# Side-chain replacements at a nanobody interface

The target is a thiamine pyrophosphate enzyme TPP-binding domain-containing protein from Burkholderiales: MNLGHACAAIAAARKSLCPQAPLVATMSAQFVFDMLGEKERRIDSVPLMGGAAGLGLGIALAQPELPVIVVDGDASLLMELGGLVTVAHNKPRHFVHFVVHNSAQFNGLINLPTAGSEPTCDFGGMARAAGYDEVHRIDSIEALSAMLPTILSQQGTTFVDLVVAADPRRVGPEAPQPLLPELQFVRMRHAVRQLRSTLNG

The starting binder is a 115-residue nanobody (VHH): QLQLVESGGGLVQAGGSMRLSCAASRNFRDFVSGWHRQAPGKQRELVAKILLFYIYYADSVKGRFTISRDNTKNTVYLQMNSLKVEDTAVYYCAAQDYFLRELYWGQGTQVTVSS

Predicted starting complex, target first:
């Protein structure tokens, strides 16, 4: 299973089953959802690595009748691991937390191994110990597609460890990075304003 | 690199149907692929996109157009039904790799809907 297909499956299931659910994404997932054109009710936690779960929790507490979907990264989760406890403690009514587990961090134009790759990091075990109600580990697109109706309908907190293939992307002069990091602050401001308007109108 | 070749365009009467095809030069199953169109004097606009189970349609074509993909033939299709004069445009195939985000375009195919 690759990141693009995982995000496409999540986006398709959200569109079909809970199109009103706010979607919070981290950098890698953000770019896939952009290319798909999945723009409705979105906020990205970029440039704030580690902030995805907290941002999603804030939305879930403000809008308790709505499911909230968070698509987090493994490196991002590790940067704010205490966020699992914060989410579980606040007991949102319908909170779905996906973590893209590719055992790599894209940082400084380089794919770096994450601490979660040695030994195998049990993110699901961490979420359960923090008090999440449901925990899944999924490593195939067939399993993800089959489980998404259940995952998106579960009440309380659901954690999903999404095991994906590492990004095969080459970096350097042959594969230049996007040049617009400062526009992500502006983008986040606009997304927050639009989401507030949509949810309050 | 990726090359895209459209086919299936032409002249059709309003209310008619037409199927566009776009053949990719290599495997593109990991690409977000789809169709854009440009009417004379207007900006190019997105018509439909597909990746795996995810499908998007512009509001102006929902219920009339169907996008599909055959990964074994490296081909994306646009089935256009209940065509209107307003659908007259050059239709462009597009594909974008989600890793590199490079955007590839076909040369376009003319669709003309006569009243």
């Amino acid at each position: 299973m690759n990141l693009g297909h995982a995000c496409a499956a999540i986006a398709a299931a959200r569109k079909s089953l809970c199109p009103q659910a706010p979607l919070v994404a981290t950098m890698s997932a953000q770019f896939v959802f952009d290319m798909l054109g999945e723009k409705e009710r979105r906020i990205d936690s970029v440039p704030l690595m580690g902030g995805a779960a907290g941002l999603g929790l804030g939305i879930a507490l403000a809008q308790p009748e709505l499911p909230v979907i968070v698509v987090d990264g493994d490196a991002s989760l590790l940067m704010e691991l205490g966020g699992l406890v914060t989410v579980a403690h606040n007991k949102p009514r319908h909170f779905v937390h996906f973590v893209v587990h590719n055992s790599a961090q894209f940082n400084g134009l380089i794919n770096l191994p994450t601490a979660g790759s040695e030994p195998t990091c049990d993110f699901g075990g961490m979420a359960r110990a923090a008090g999440y109600d449901e925990v899944h580990r999924i490593d195939s697109i067939e399993a993800l597609s089959a489980m998404l109706p259940t995952i998106l309908s579960q009440q309380g907190t659901t954690f999903v460890d999404l095991v994906v293939a590492a990004d095969p992307r080459r970096v350097g002069p042959e594969a230049p990075q996007p040049l617009l990091p400062e526009l992500q602050f502006v983008r986040m401001r606009h997304a927050v304003r639009q989401l507030r308007s949509t949810l309050n109108g | 690199q990726l090359q895209l070749v459209e086919s299936g365009g032409g002249l059709v009467q309003a209310g008619g149907s037409m199927r566009l095809s776009c053949a990719a030069s290599r495997n593109f199953r990991d690409f977000v692929s789809g169709w854009h169109r440009q009417a004379p004097g207007k900006q190019r606009e997105l018509v439909a996109k597909i990746l795996l189970f995810y499908i998007y349609y512009a509001d102006s074509v929902k219920g009339r157009f169907t996008i599909s993909r055959d990964n074994t033939k490296n081909t994306v299709y646009l089935q256009m039904n209940s065509l209107k004069v307003e659908d007259t445009a050059v239709y462009y195939c597009a594909a974008q790799d989600y890793f590199l985000r490079e955007l590839y375009w076909g040369q376009g195919t003319q669709v003309t809907v006569s009243s």

The target site combines a helical surface, including His5, Ala8, Ala12, Met35 and Leu36, with loops bearing charged residues such as Glu38, Asp167 and Arg169. Numbering runs sequentially along each chain and follows no antibody scheme. All structures and binding effects here are computed, not measured.

## Around target Met35 and Arg169

What do K49F in CDR2 and Y98M in CDR3 do together?

Result: Predicted affinity falls sharply. In the starting binder, Lys49 hydrogen-bonds to the target's Met35 backbone, while Tyr98 rests against target Asn2, Leu3, Gly4 and Met35. A phenylalanine side chain cannot make that hydrogen bond, but the variant has no reliable modelled pose, so neither replacement can be singled out.

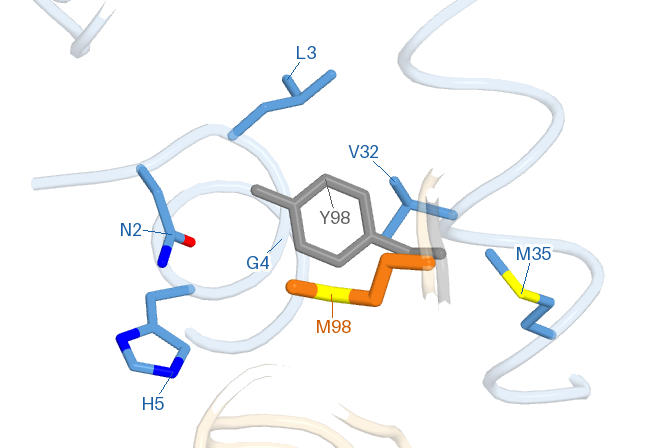
Y98M is overlaid on the earlier pose near target Asn2, Gly4 and Met35, with the old side chain gray, the new one orange and target residues blue. Throughout, dashed lines are the polar contacts of just the one model drawn; the text counts only contacts that most of the models share.

How does the CDR3 pair L100D and R101V fare?

Result: It scores below the start. Binder Leu100 originally touches target Arg169, and binder Arg101 lies against target Phe31, Met35 and Pro178. The replacements may sacrifice hydrophobic contact and reach, though the variant's placement is too uncertain to tell.

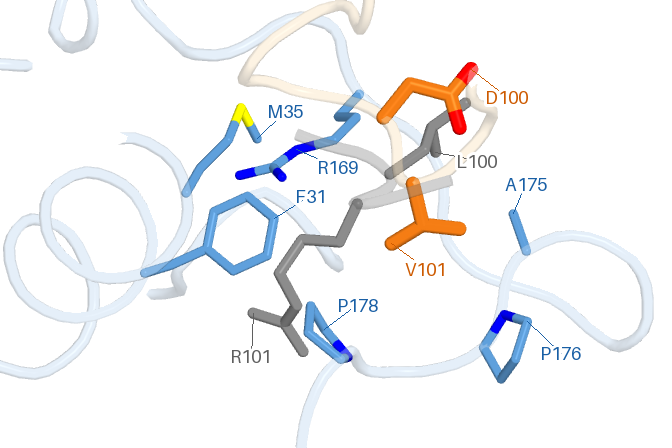
L100D and R101V are shown with target Phe31, Met35, Arg169 and Pro178.

## CDR2 and the surface around target Glu38

What follows from Y54F in CDR2 with F99I in CDR3?

Result: Predicted affinity is essentially unchanged, and the start is retained. Binder Phe54 keeps tyrosine's packing against target Ala8, Ala11, Ala12 and Leu36 but loses the hydrogen bond to Glu38. Binder Ile99 still meets target Asp167 and Pro168 while letting go of Arg169. Both lost interactions appear dispensable in this combination.

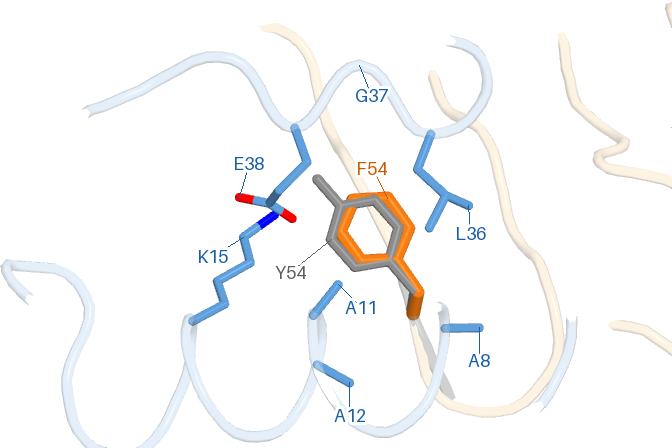
Y54F is shown beside target Ala8, Ala11, Ala12, Leu36 and Glu38.

What if the same positions take Y54W and F99E?

Result: A much weaker binder is expected, and no dependable pose emerges. Tryptophan might fit the target's alanine patch poorly, and glutamate would bring negative charge near target Asp167, but this pair cannot separate those possibilities.

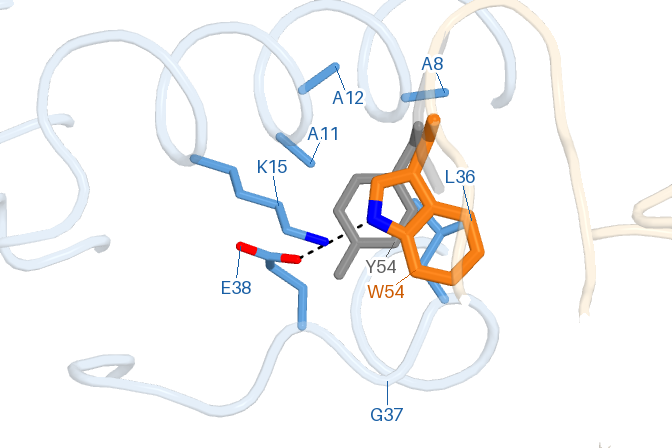
Y54W appears with target Ala8, Ala12, Leu36 and Glu38.

How does Y56R in CDR2 compare with the start?

Result: It scores far above it and becomes the best design so far. Binder Tyr56 only grazes target Lys15 and Leu36. Arginine forms salt bridges with target Glu38 and Glu40 and hydrogen-bonds to the Gly37 backbone. Its long, positively charged side chain suits this acidic loop, apparently outweighing any repulsion from target Lys15.

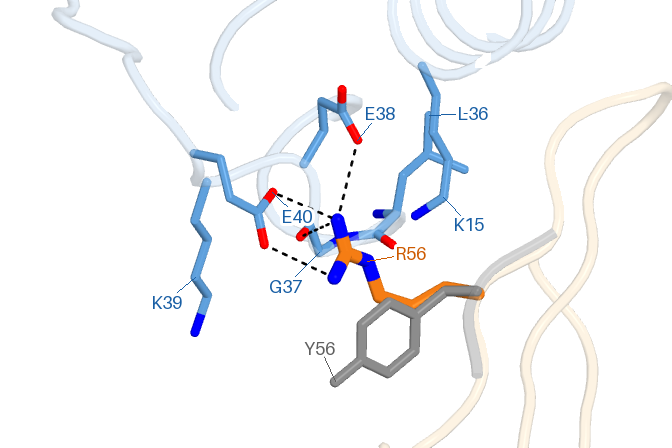
Y56R is shown with target Lys15, Gly37, Glu38 and Glu40.

With binder Arg56 in place, what do L52Y and R56K do?

Result: The pair is expected to hurt. Binder Lys56 keeps the hydrogen bond to target Gly37 but loses the salt bridges, suggesting that positive charge alone is insufficient. Binder Tyr52 retains leucine's contacts with target His5 and Ile141 and adds Ala9 and Ser145, while binder Arg101 loses target Met35. Either replacement could contribute to the decline.

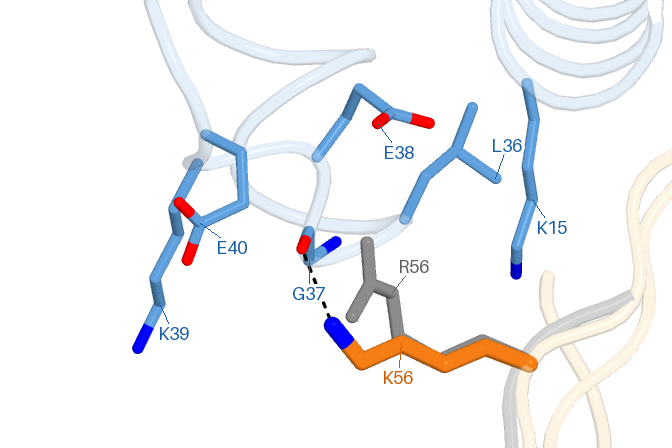
R56K appears beside target Gly37, Glu38 and Glu40.

## CDR1 and CDR3 near target His5 and Met35

Does R29N in CDR1 change the prediction?

Result: The variant scores about level with the best design so far and is not kept. Binder residue 29 hydrogen-bonds to target His5 through its backbone, and asparagine preserves that bond. Arginine's additional packing on His5 seems to matter little.

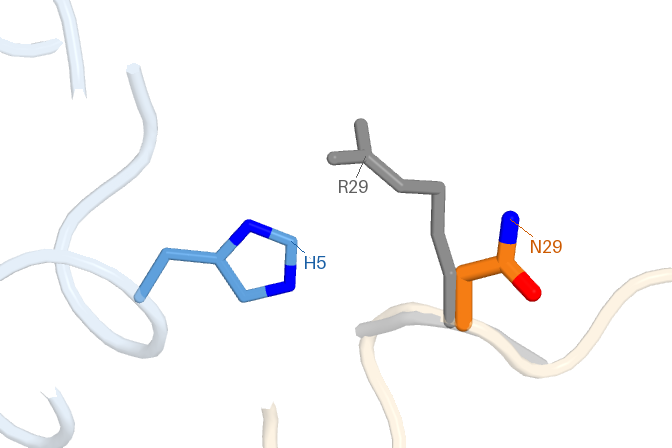
R29N is shown next to target His5.

What is the effect of Q96F with F99M in CDR3?

Result: The variant is inferior by the score. Binder Phe96 touches target Met35 as glutamine does, while binder Met99 keeps target Pro168 but loses Phe106 and Asp167. Elsewhere, the salt bridge from binder Arg56 to target Glu38 disappears and binder Tyr98 loses some packing, so the cost may be spread across the interface.

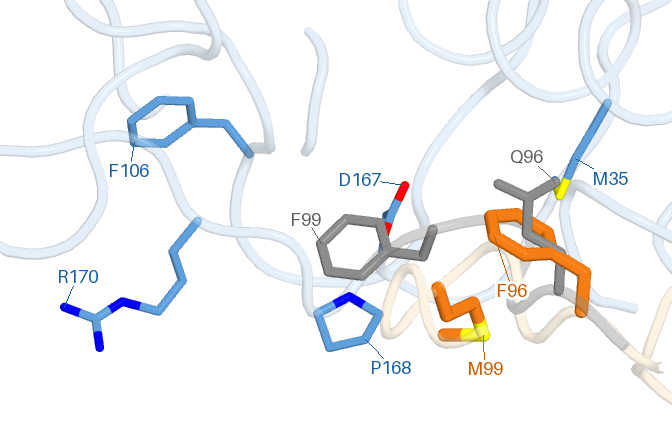
Q96F and F99M appear with target Met35, Phe106, Asp167 and Pro168.

How does V32Y in CDR1 fare?

Result: Predicted affinity drops steeply. The binder's Val32 sits against target Met35 and Leu36. A bulky tyrosine probably crowds this hydrophobic spot, although there is no trustworthy pose to confirm it.

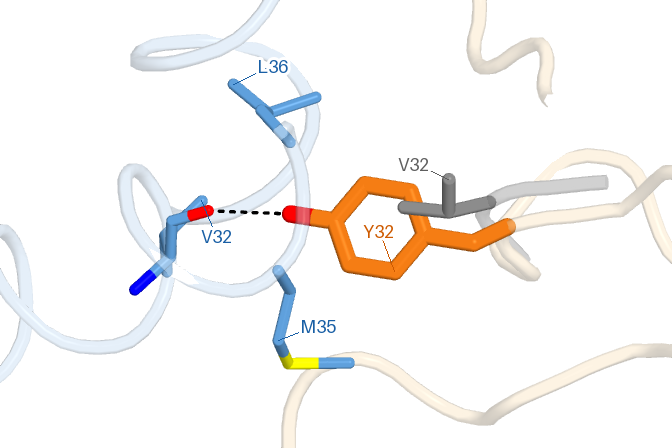
The binder's V32Y is shown with target Val32, Met35 and Leu36.

What happens with Y98I in CDR3?

Result: Predicted affinity rises, and the replacement is carried forward. Binder Tyr98 spreads across target Asn2, Leu3, Gly4, Val32 and Met35 and hydrogen-bonds to Asp167, whereas isoleucine touches only Gly4 and Met35. A compact, branched side chain may fit more easily, but the contacts alone do not explain the gain.

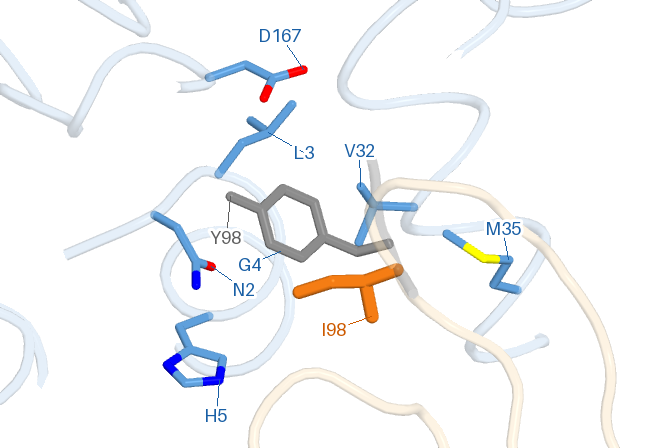
Y98I appears among target Asn2, Gly4, Met35 and Asp167.

## CDR2 along the target's first helix

On the binder carrying Arg56 and Ile98, what do F28L in CDR1 and F53S in CDR2 do?

Result: This variant is expected to be a stronger binder, and both replacements are kept. Binder residue 28 makes no persistent target contact in either form. Binder Phe53 only brushes target Ala12 and Ser145, and serine is similarly peripheral near Ala9 and Ala12. Binder Leu51 also loses target His5, so the contacts offer no clear reason for the improvement.

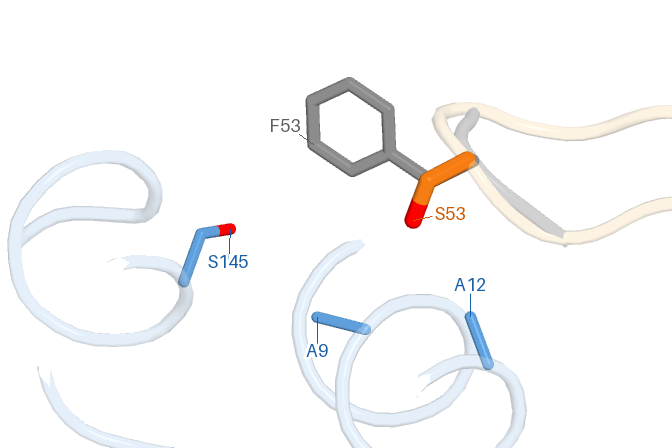
F53S is shown near target Ala9, Ala12 and Ser145.

How does Y54M compare?

Result: It scores far below the best design so far. Binder Met54 reaches target Ala8 and Leu36 but gives up Ala11, Ala12 and Glu38, and binder Val32 loses its contact with target Leu36. A flexible chain seems unable to cover this patch as a flat ring does.

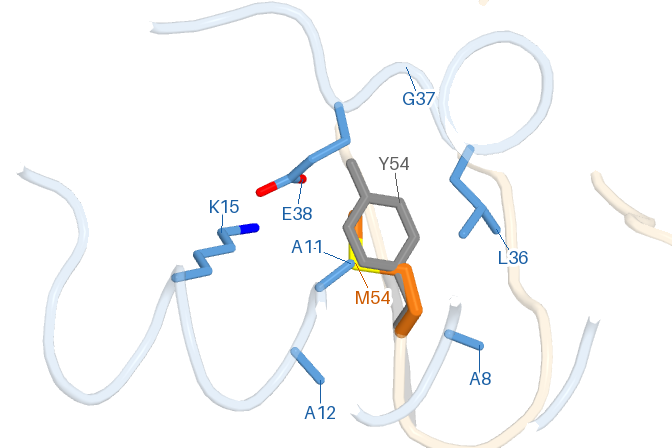
Y54M appears with target Ala8, Ala11, Ala12, Leu36 and Glu38.

What does L52D do?

Result: Predicted affinity holds roughly steady, and leucine stays. Binder Asp52 loses the packing on target Ile141 but adds a hydrogen bond to His5, while binder Asp30 loses its bond to target Asn2. The gains and losses may cancel.

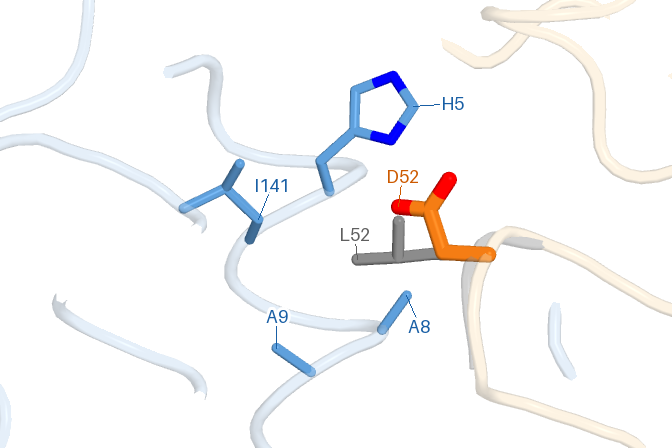
L52D is shown with target His5 and Ile141.

## The acidic loops and the alanine patch

What is predicted for D30G in CDR1 with R56Y in CDR2?

Result: The pair is expected to hurt greatly. Glycine loses binder Asp30's hydrogen bonds to target Asn2 and His5. Tyrosine loses binder Arg56's interactions with target Gly37, Glu38 and Glu40. Given the effect of Y56R alone, its reversal probably contributes heavily, while the cost of D30G remains unresolved.

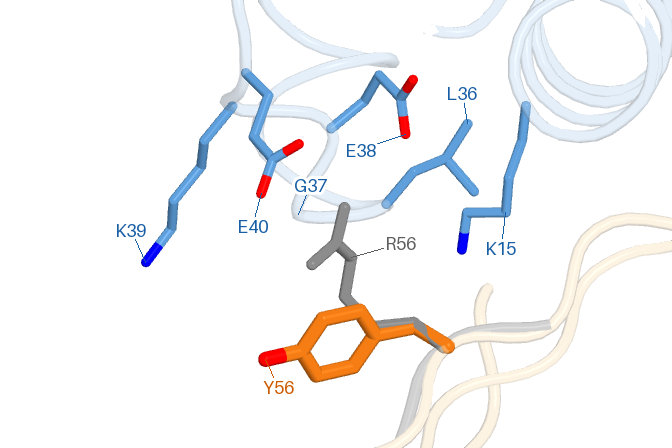
R56Y appears beside target Lys15, Leu36, Glu38 and Glu40.

How do S53D and F99E fare together?

Result: The variant scores about the same as the best design so far, which is retained. Binder Asp53 only skims target Ala12. Binder Glu99 touches target Pro168 and sits near the like-charged Asp167, while binder Arg101 loses target Pro178. Both replaced positions appear tolerant of negative charge.

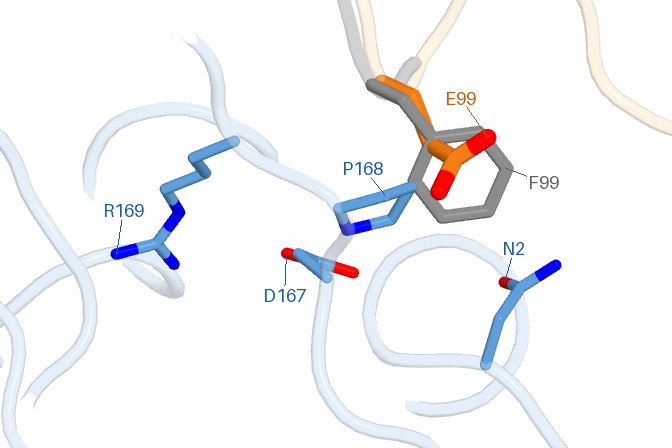
F99E is shown with target Asn2, Asp167, Pro168 and Arg169.

What does Y54W do on its own?

Result: It is far inferior by the score. Binder Trp54 still contacts target Ala8, Ala11, Ala12 and Leu36 and hydrogen-bonds to Glu38, losing only the packing on that glutamate. These contacts hardly explain so large a drop, though the bigger ring may sit awkwardly. Tryptophan could therefore account for the earlier decline when paired with F99E.

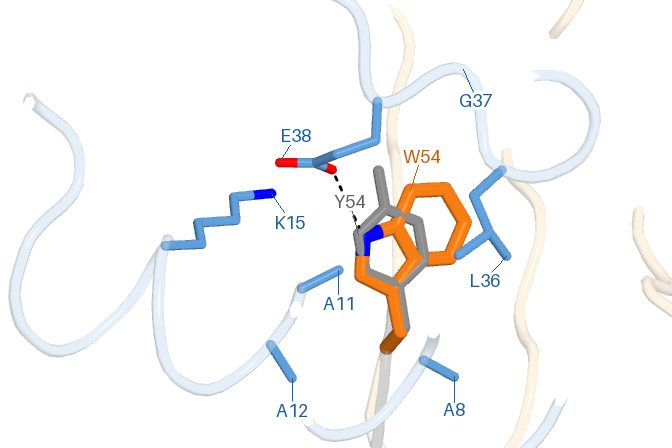
Y54W is shown against target Ala8, Ala11, Ala12, Leu36 and Glu38.

What about Y54V with F99Y?

Result: Predicted affinity falls by a wide margin. Binder Val54 keeps only target Ala8 and Leu36, while binder Tyr99 keeps target Asp167 and trades Asn2 for Pro168. Binder Val32 and Lys49 both lose target Leu36, and binder Asp30 loses its bond to target His5. The resemblance to Y54M points to the missing ring, although valine is not tested alone.

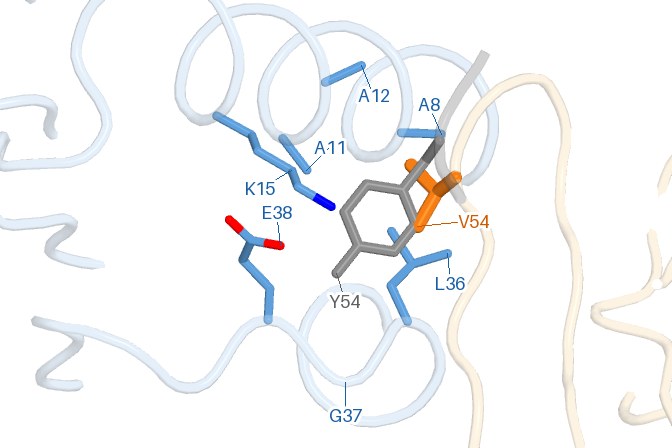
Y54V appears with target Ala8, Ala11, Ala12 and Leu36.

## The whole interface

The best design overall carries F28L, F53S, Y56R and Y98I. It scores far above the start, and its interface is predicted with confidence.

Its sequence is: QLQLVESGGGLVQAGGSMRLSCAASRNLRDFVSGWHRQAPGKQRELVAKILLSYIRYADSVKGRFTISRDNTKNTVYLQMNSLKVEDTAVYYCAAQDIFLRELYWGQGTQVTVSS

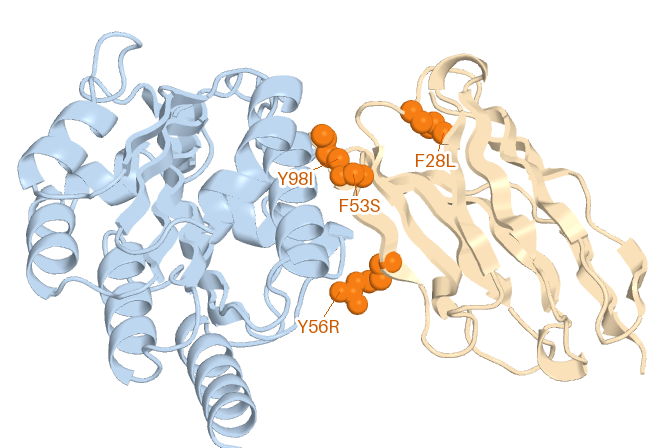
The final complex shows the target in pale blue and the binder in pale orange, with side chains that differ from the start as orange spheres.

The predictions most clearly favor arginine at binder position 56, reaching target Glu38 and Glu40, and a six-membered aromatic ring at 54, covering the target's alanine patch and Leu36. Tyrosine serves there, and phenylalanine appears tolerated. They also favor isoleucine over tyrosine at 98, and Leu28 with Ser53 as a pair.

In the modelled interface, binder Asp30 and Lys49 supply hydrogen bonds, while Val32, Leu51, Gln96 and Arg101 pack around target Met35 and Leu36. Binder positions 29, 52, 53 and 99 allow some variation.

The predictions argue against methionine or tryptophan at binder position 54, probably valine as well, and against tyrosine at 32 or 56. Variants that replace binder Asp30, Lys49, Gln96, Leu100 or Arg101, or put lysine at 56, also score lower, but each carries another replacement, so those cautions are less certain.